The target was serine acetyltransferase, a bacterial enzyme, and the binder was a nanobody. Residues are numbered sequentially along each chain shown.

Target sequence: MMPHPNGIVVHPDAVIGPNCLFFQQVTIGTGPVSGTPVINGHVDIGAGARVLGGVTIGAHARIGANAVVIGDIPEHATAVGIPARVISHGEESRAIESIG

Starting nanobody, the first parent: QVQLVESGGGLVQAGGSLRLSCAASGFTISSKTMAWYRQAPGKEREWVAAIQGSGGTTRYADSVKGRFTISRDNAKNTVYLQMNSLKPEDTAVYYCNVNTIDPDGGITHYWGQGTQVTVSA

Structure prediction before any mutation:
């Protein structure tokens, strides 16, 4: 049985959509909300982030490095922090980048 | 080799029902999380429902909760999607899916060719 050489741990019951990018030390597992995560497609999860419990991550969401996600994240949202919170929605517009 | 073949799609009036089947070969579905996705014209493929390998727990997208039921028959190595109370917005090609998680954290997705569901008003 081989270890997890890049530190990524994914619970076998998690639903992982296509074209996701998980950086090193990401954990997808159980947490305060019963169940395991559903992560939709095209989600980027930054290094060291944790997605825990029966939460749903919307397609094209971006999870910041070291964030701890214990609630649902809308599609196209960027979420950061501990606990993670949404800092932008629908990141197709450059106008969001100037608000800081 | 992993192969998934969907069937059961068709044309149905709003409020009607359909049952989709996904016959799997090349692996045993009882140990894997199996999922249904759908793709409407001009839209990205979206997750619909999943059934977990361990314990058989089911999960559903909000848009289909209470109307769709995922199930499996391990003896037939087949996953089903019972779709009730169908709406025009359910019109899509429905795809069966399984993924594998490599020891290094990589994820490989396997898809069927899809089955068309068309819901008329």
């Amino acid at each position: 049985m081989m270890p997890h050489p890049n530190g990524i741990v994914v619970h076998p019951d998690a639903v992982i959509g296509p074209n996701c990018l998980f950086f090193q030390q990401v954990t997808i597992g159980t947490g305060p909300v019963s169940g395991t995560p559903v992560i939709n497609g095209h989600v980027d999860i930054g290094a060291g982030a944790r997605v825990l419990g029966g939460v749903t991550i919307g397609a094209h969401a971006r999870i910041g490095a070291n964030a701890v996600v214990i609630g649902d994240i809308p599609e196209h949202a960027t979420a950061v922090g501990i606990p993670a919170r949404v800092i932008s929605h629908g990141e197709e517009s450059r106008a969001i980048e100037s608000i800081g | 080799q992993v192969q998934l073949v969907e069937s059961g799609g068709g044309l149905v009036q709003a409020g009607g029902s359909l049952r989709l089947s996904c016959a799997a070969s090349g692996f045993t579905i009882s140990s894997k999380t199996m999922a249904w996705y759908r793709q409407a014209p001009g839209k990205e493929r979206e997750w619909v429902a999943a059934i977990q390998g361990s314990g058989g727990t089911t999960r559903y997208a909000d848009s289909v909760k209470g109307r769709f039921t995922i199930s499996r028959d391990n003896a037939k190595n087949t996953v089903y999607l019972q779709m009730n109370s169908l709406k025009p917005e359910d019109t899509a090609v429905y795809y069966c899916n399984v993924n594998t998680i490599d020891p290094d954290g990589g994820i490989t997705h396997y898809w069927g060719q899809g089955t068309q569901v068309t819901v008329s008003a």

Nothing here was measured in a laboratory: the structures are computed models, and each effect was called from a structure prediction model's own score for the interface.

## Round 1: T33H and Q52K

This round paired T33H, in CDR1, with Q52K, in CDR2. The T33H, Q52K variant of the binder was predicted to lose a great deal of affinity, so the parent stayed as it was. In the parent, the binder's Thr33 lightly touched the target's Pro12 to Val15, while Gln52 lay against the target's Asp13 and hydrogen-bonded to Thr36. With His33 and Lys52, the model gave no dependable placement for either side chain. Lysine's positive charge might have been expected to suit Asp13, but the contacts cannot show which substitution did the harm.

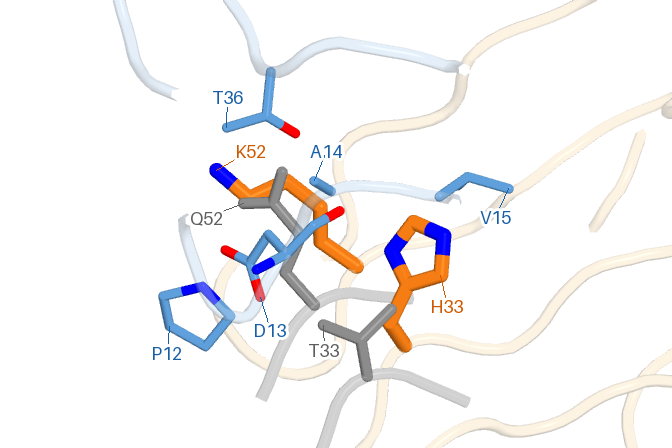
T33H and Q52K near the target's Pro12, Asp13, Ala14, Val15 and Thr36, with old side chains in gray, new ones in orange and target residues in blue. Each close-up shows one of several predicted models, with close polar atoms joined by dashes; some don't hold up in repeat predictions, and the text doesn't count them.

## Round 2: Q52P

Here Q52P was made alone, at the same CDR2 position. If you made Q52P in this binder, predicted binding to the target went up, and the variant became the parent. Pro52 still rested against the target's Asp13, but its side chain could not replace glutamine's hydrogen bond to Thr36. Elsewhere, the binder's Arg59 gained a hydrogen bond to the backbone of the target's Gly54. That new bond may have offset the lost one, though the contacts only partly explain the gain.

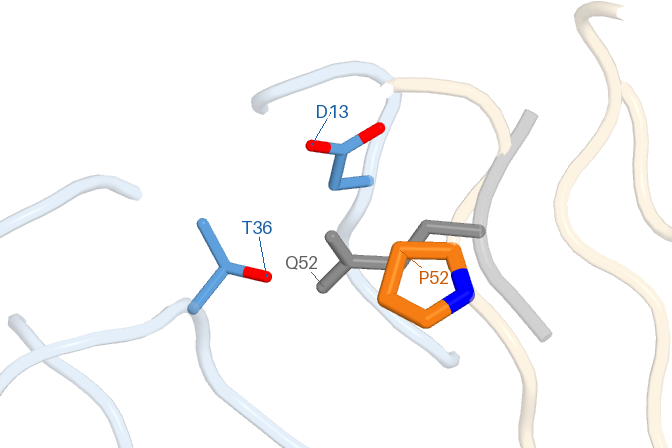
Q52P beside the target's Asp13 and Thr36.

## Round 3: T33N

This round returned to CDR1 with T33N alone. T33N, within the binding region of the binder, was predicted to disfavor binding to the target, and the parent was kept. Thr33 had used its side chain to hydrogen-bond to the backbone of the target's Pro12, and Asn33 did the same. What disappeared was a neighboring contact, the hydrogen bond from the backbone of the binder's Ser54 to the target's Asp13. Asparagine is larger than threonine, so it may have disturbed the fit nearby even while keeping its own bond.

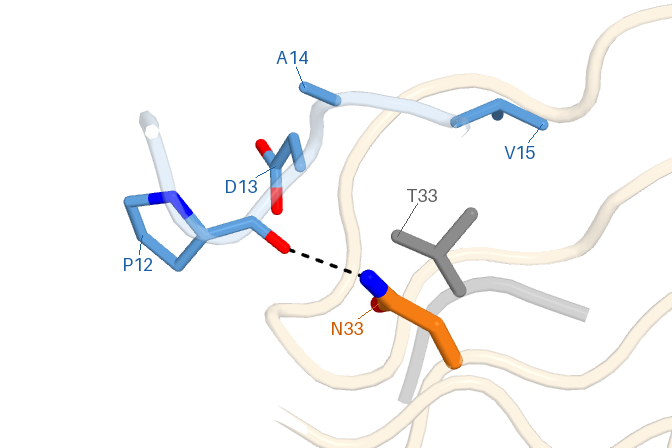
T33N near the target's Pro12, Asp13, Ala14 and Val15.

## Round 4: G56D and N99P

G56D, in CDR2, was combined with N99P, in CDR3. Our model suggested that G56D and N99P together severely hindered recognition of the target, so the parent did not change. Gly56 had made no lasting contact with the target, and Asn99 had only brushed Ile16. Neither replacement was placed reliably. Proline is rigid and lacks the amide that asparagine can offer for hydrogen bonding, which may have counted against it, but the pair leaves the blame unassigned.

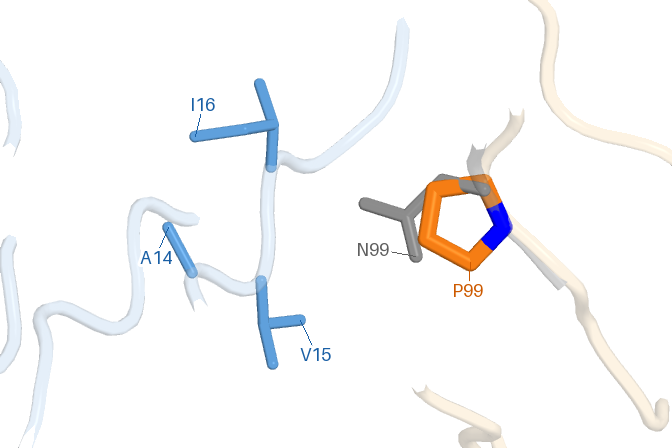
N99P laid onto the earlier design's pose, near the target's Ala14, Val15 and Ile16.

## Round 5: N99Q and D104Y

Both substitutions fell in CDR3: N99Q and D104Y. With the parent as the baseline, N99Q and D104Y together raised predicted affinity for the target, and the double variant became the new parent. Gln99 now hydrogen-bonded through its side chain to the backbones of the target's Ala14 and Ile16, where Asn99 had made only slight contact. Asp104 had held no steady contact; Tyr104 lay against the target's Pro5 and Asn6, and its backbone hydrogen-bonded to Asn6. A longer amide at 99 and an aromatic ring beside proline are both plausible contributors, but their shares were not separated.

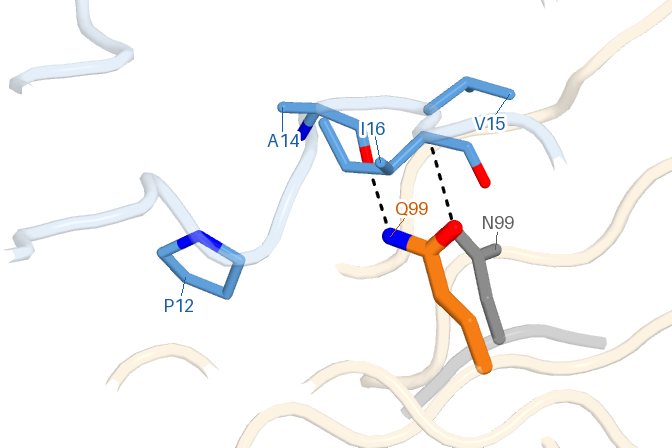
N99Q near the target's Pro12, Ala14, Val15 and Ile16.

## Round 6: A50T and Y104H

A50T, in CDR2, was tried with Y104H, in CDR3. The A50T, Y104H variant of the binder was predicted to lose much of its affinity, and the parent remained. Thr50 actually sat more closely against the target's Val15 than Ala50 had, and the binder's Thr33 picked up a hydrogen bond to Asp13. His104, however, only grazed Pro5, giving up tyrosine's contact with Asn6 and the backbone hydrogen bond there. The smaller, more polar ring may have been a poorer partner for this patch, although A50T could also have contributed.

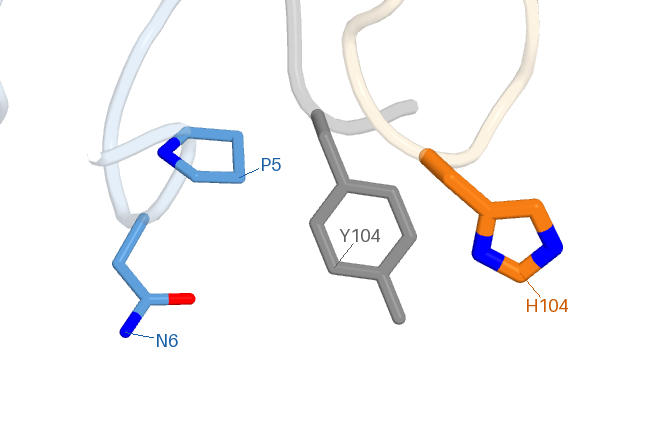
Y104H beside the target's Pro5 and Asn6.

## Round 7: R59A and I101L

This pair joined R59A, in CDR2, to I101L, in CDR3. If you made R59A and I101L in this binder, predicted binding to the target went down sharply; the parent stood. Arg59 had been a hub: its side chain hydrogen-bonded to the backbones of the target's Thr36 and Gly54 and to Thr56, and lay along Val38 and Gly54. Ala59 kept only a faint touch on Val38. Leu101 also lost the contact Ile101 had made with Val10. Alanine is too short and nonpolar to replace arginine's bonds, a likely but unisolated reason for the drop.

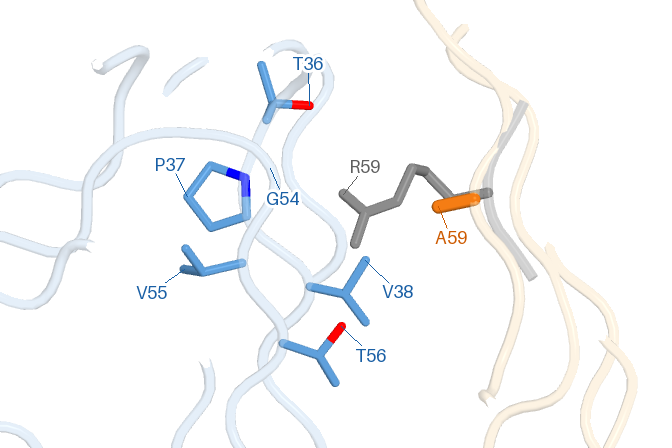
R59A near the target's Thr36, Pro37, Val38, Gly54, Val55 and Thr56.

## Round 8: G53R and Q99G

G53R, in CDR2, was paired with Q99G, in CDR3. G53R and Q99G, within the binding region of the binder, were together predicted to strongly disfavor binding to the target, and the parent was retained. Arg53 formed a salt bridge with the target's Asp13 and also contacted Pro12. In exchange, the backbone hydrogen bonds from binder residues 53 and 54 to Asp13 vanished, and Gly99, with no side chain to offer, lost both bonds that Gln99 had made. The matched charges evidently did not rescue the pair.

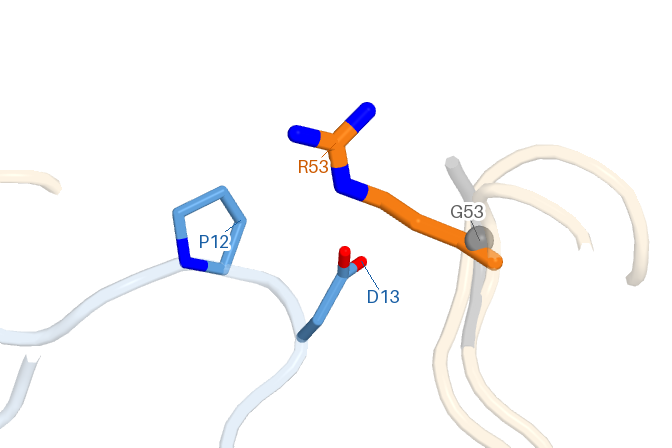
G53R near the target's Pro12 and Asp13.

## Round 9: G53L and R59G

Two CDR2 positions changed together, through G53L and R59G. Our model suggested that G53L and R59G greatly hindered recognition of the target, leaving the parent in place. Leu53 settled against the target's Pro12 but lost glycine's backbone hydrogen bond to Asp13. Gly59 made no steady contact, so all of Arg59's bonds to Thr36, Gly54 and Thr56 were gone. The binder's Trp47 gained contact with Val15. Losing a long, polar side chain at 59 probably mattered, but Leu53 was an equally possible culprit.

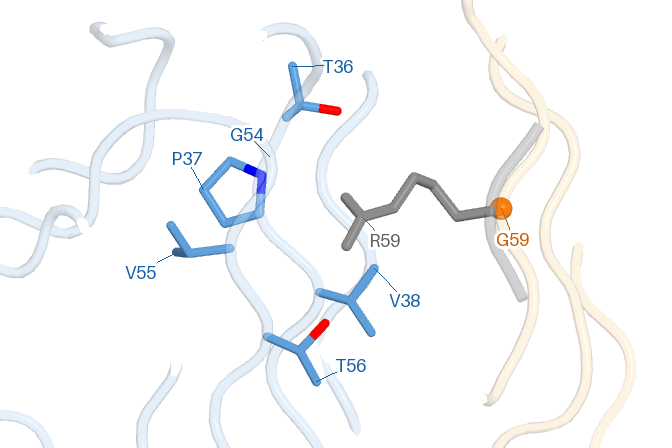
R59G near the target's Thr36, Pro37, Val38, Gly54, Val55 and Thr56.

## Round 10: P52Q and T58L

P52Q, which restored the original glutamine, came with T58L, also in CDR2. With the parent as the baseline, P52Q and T58L together raised predicted affinity for the target, and this variant became the parent. Gln52's side chain hydrogen-bonded to the backbones of the target's Asp13 and Thr36 and to Thr36's side chain, and it also lay against Val15; Pro52 had touched only Asp13. Arg59 gained a bond to the backbone of Val55. Neither Thr58 nor Leu58 held a steady target contact, so any effect of T58L was indirect or invisible here. Gln52's added bonds are a reasonable, though unisolated, explanation.

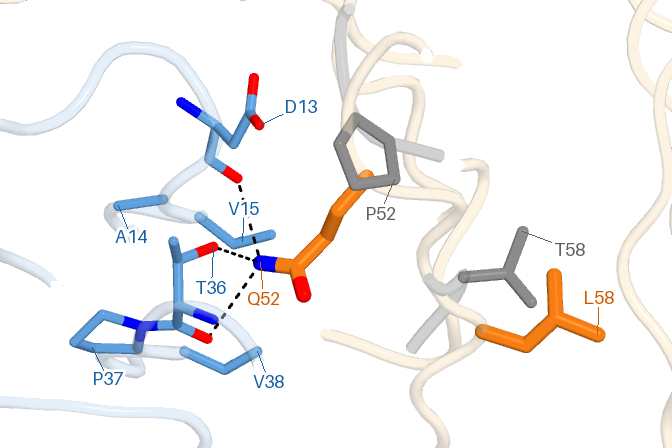
P52Q and T58L near the target's Asp13, Ala14, Val15, Thr36, Pro37 and Val38.

## Round 11: G53S and I107T

G53S, in CDR2, was joined by I107T, in CDR3. The G53S, I107T variant of the binder was predicted to lose a large part of its affinity, so the parent was unchanged. Ser53 hydrogen-bonded to the target's Asp13 through both backbone and side chain, whereas Gly53 had barely met it. Thr107, by contrast, kept only a trace of Ile107's contact with the target's Ile16. Swapping a greasy side chain for a more polar one beside isoleucine may explain the loss, with G53S still a possible contributor.

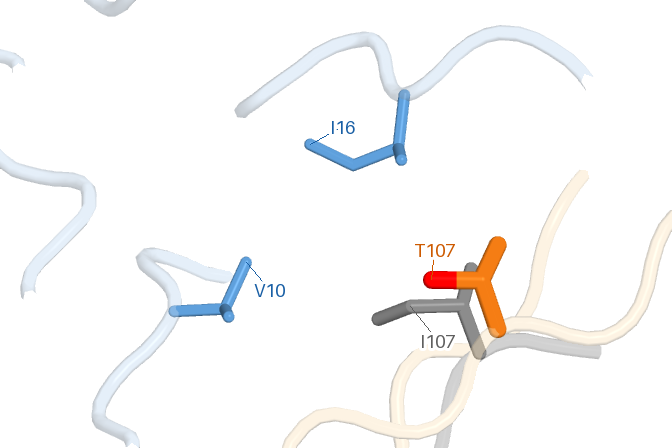
I107T near the target's Val10 and Ile16.

## Round 12: T33E and Y104K

T33E, in CDR1, was combined with Y104K, in CDR3. If you made T33E and Y104K in this binder, predicted binding to the target fell steeply, and the parent held. Thr33 had lain against the target's Asp13 and hydrogen-bonded to its backbone; Tyr104 had rested on Pro5. Neither new side chain received a trustworthy position. Glutamate's negative charge would be expected to repel Asp13, a sensible suspicion that the missing contacts cannot confirm.

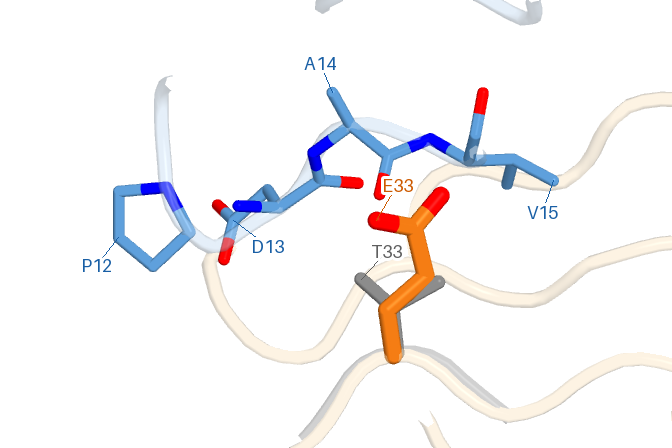
T33E laid onto the earlier design's pose, near the target's Pro12, Asp13, Ala14 and Val15.

## Round 13: G53I and R59L

CDR2 changed twice again, with G53I and R59L. G53I and R59L, within the binding region of the binder, were together predicted to strongly disfavor binding to the target, and the parent was kept. Ile53 contacted the target's Pro12 and made a backbone hydrogen bond to Asp13. Leu59 only skimmed Val15 and Val38, and Arg59's bonds to Thr36, Gly54, Val55 and Thr56 all went. Leucine has bulk but cannot hydrogen-bond through its side chain, which may be why it failed to stand in for arginine.

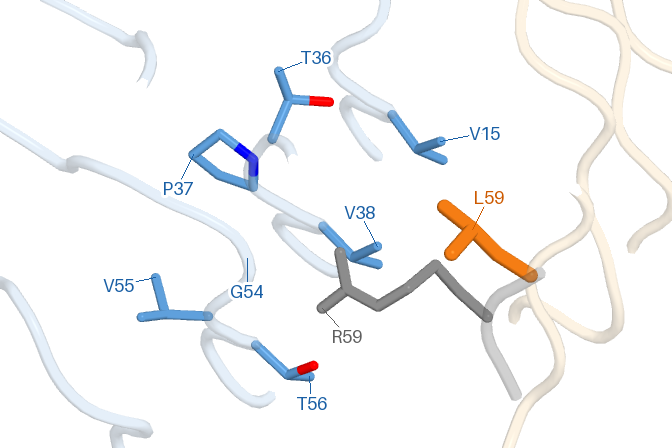
R59L near the target's Val15, Thr36, Pro37, Val38, Gly54, Val55 and Thr56.

## Round 14: A50D and Y104A

A50D, in CDR2, was made with Y104A, in CDR3. Our model suggested that A50D and Y104A severely hindered recognition of the target, and the parent stayed. Ala50 had lightly touched the target's Val15, and Tyr104 had rested on Pro5. The model placed neither replacement with any assurance. A charged group facing valine and the loss of an aromatic ring are both unfavorable on general grounds, but this pair cannot rank them.

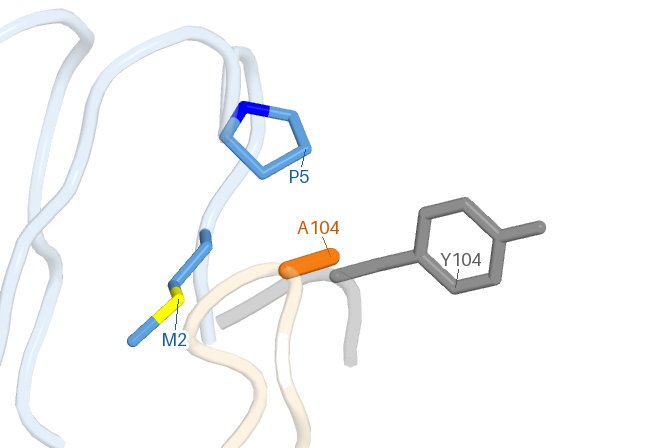
Y104A near the target's Met2 and Pro5.

## Round 15: G53L

This time G53L was made alone. With the parent as the baseline, G53L greatly lowered predicted affinity for the target, and the parent was kept. Leu53 made more contact than Gly53, lying against the target's Asp13 and hydrogen-bonding to it through its backbone. The listed contacts therefore do not explain the loss. The added bulk may have carried a cost that they do not show.

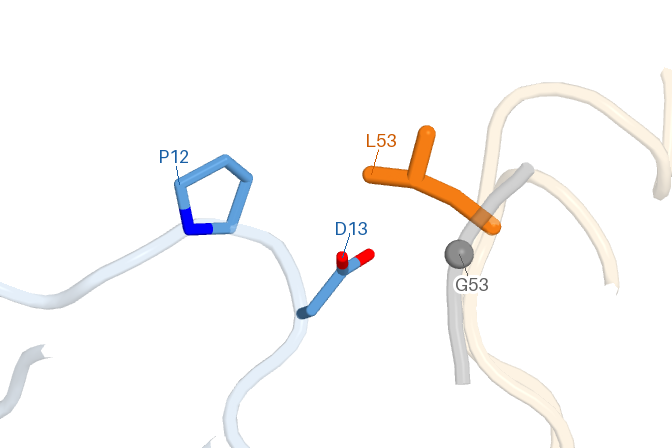
G53L near the target's Pro12 and Asp13.

## Round 16: Q52S

Q52S, in CDR2, was also a single substitution. The Q52S variant of the binder was predicted to lose a great deal of affinity, so the parent again remained. Ser52 touched the target's Asp13 but lost Gln52's hydrogen bonds to Asp13 and Thr36 and its contact with Val15. Arg59 also lost its bond to Gly54's backbone. Serine is probably too short to make glutamine's bonds to Thr36.

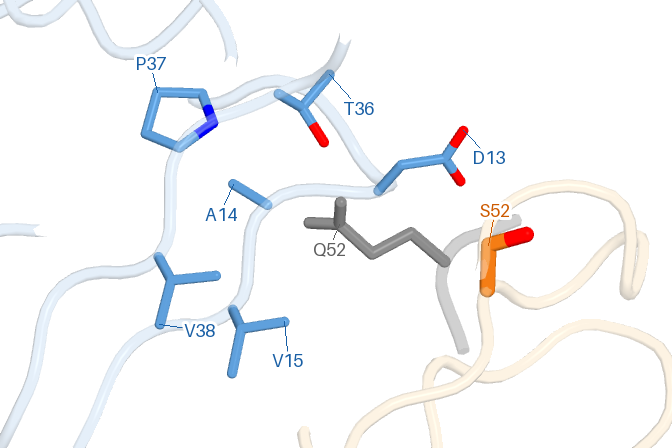
Q52S near the target's Asp13, Ala14, Val15, Thr36, Pro37 and Val38.

## The final design and its lessons

The best design was the one from Round 10, predicted to be far better than the start. It differed from the start by T58L, N99Q and D104Y, since position 52 had returned to glutamine.

Final nanobody: QVQLVESGGGLVQAGGSLRLSCAASGFTISSKTMAWYRQAPGKEREWVAAIQGSGGTLRYADSVKGRFTISRDNAKNTVYLQMNSLKPEDTAVYYCNVQTIDPYGGITHYWGQGTQVTVSA

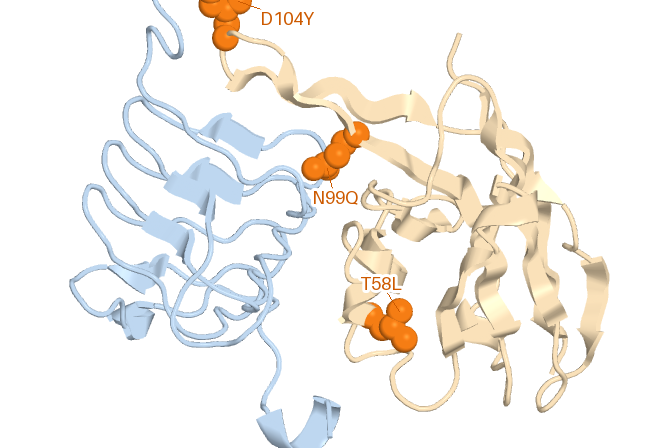
The whole final complex, with the target in pale blue, the binder in pale orange and the side chains changed from the start as orange spheres.

The predictions favor a binder that meets this target's loops with several long, polar side chains and a few well-placed hydrophobic ones. At 59, arginine reached the loops around the target's Thr36 and Gly54 to Thr56; alanine, glycine and leucine all appeared in much weaker designs, though always with a second substitution. At 52, glutamine suited the final design, and serine alone was heavily penalized. Proline had been better than glutamine in the starting design, so this preference depends on context.

In CDR3, the predictions favor glutamine at 99, for the backbones of Ala14 and Ile16, and tyrosine at 104, against Pro5. Isoleucine at 101 and 107 offered hydrophobic contact to Val10 and Ile16. Alternatives at these four positions were mostly tested in pairs, so the case for each is suggestive.

Near Asp13, small residues fared best. Threonine at 33 outscored asparagine in a direct test, and glycine at 53 outscored leucine. Arginine, serine and isoleucine at 53 also sat in losing pairs, even where they gained contacts with Asp13. The main things to avoid are bulk at 53, shortened side chains at 52 and 59, and the assumption that an added contact, even a salt bridge, means a better predicted binder.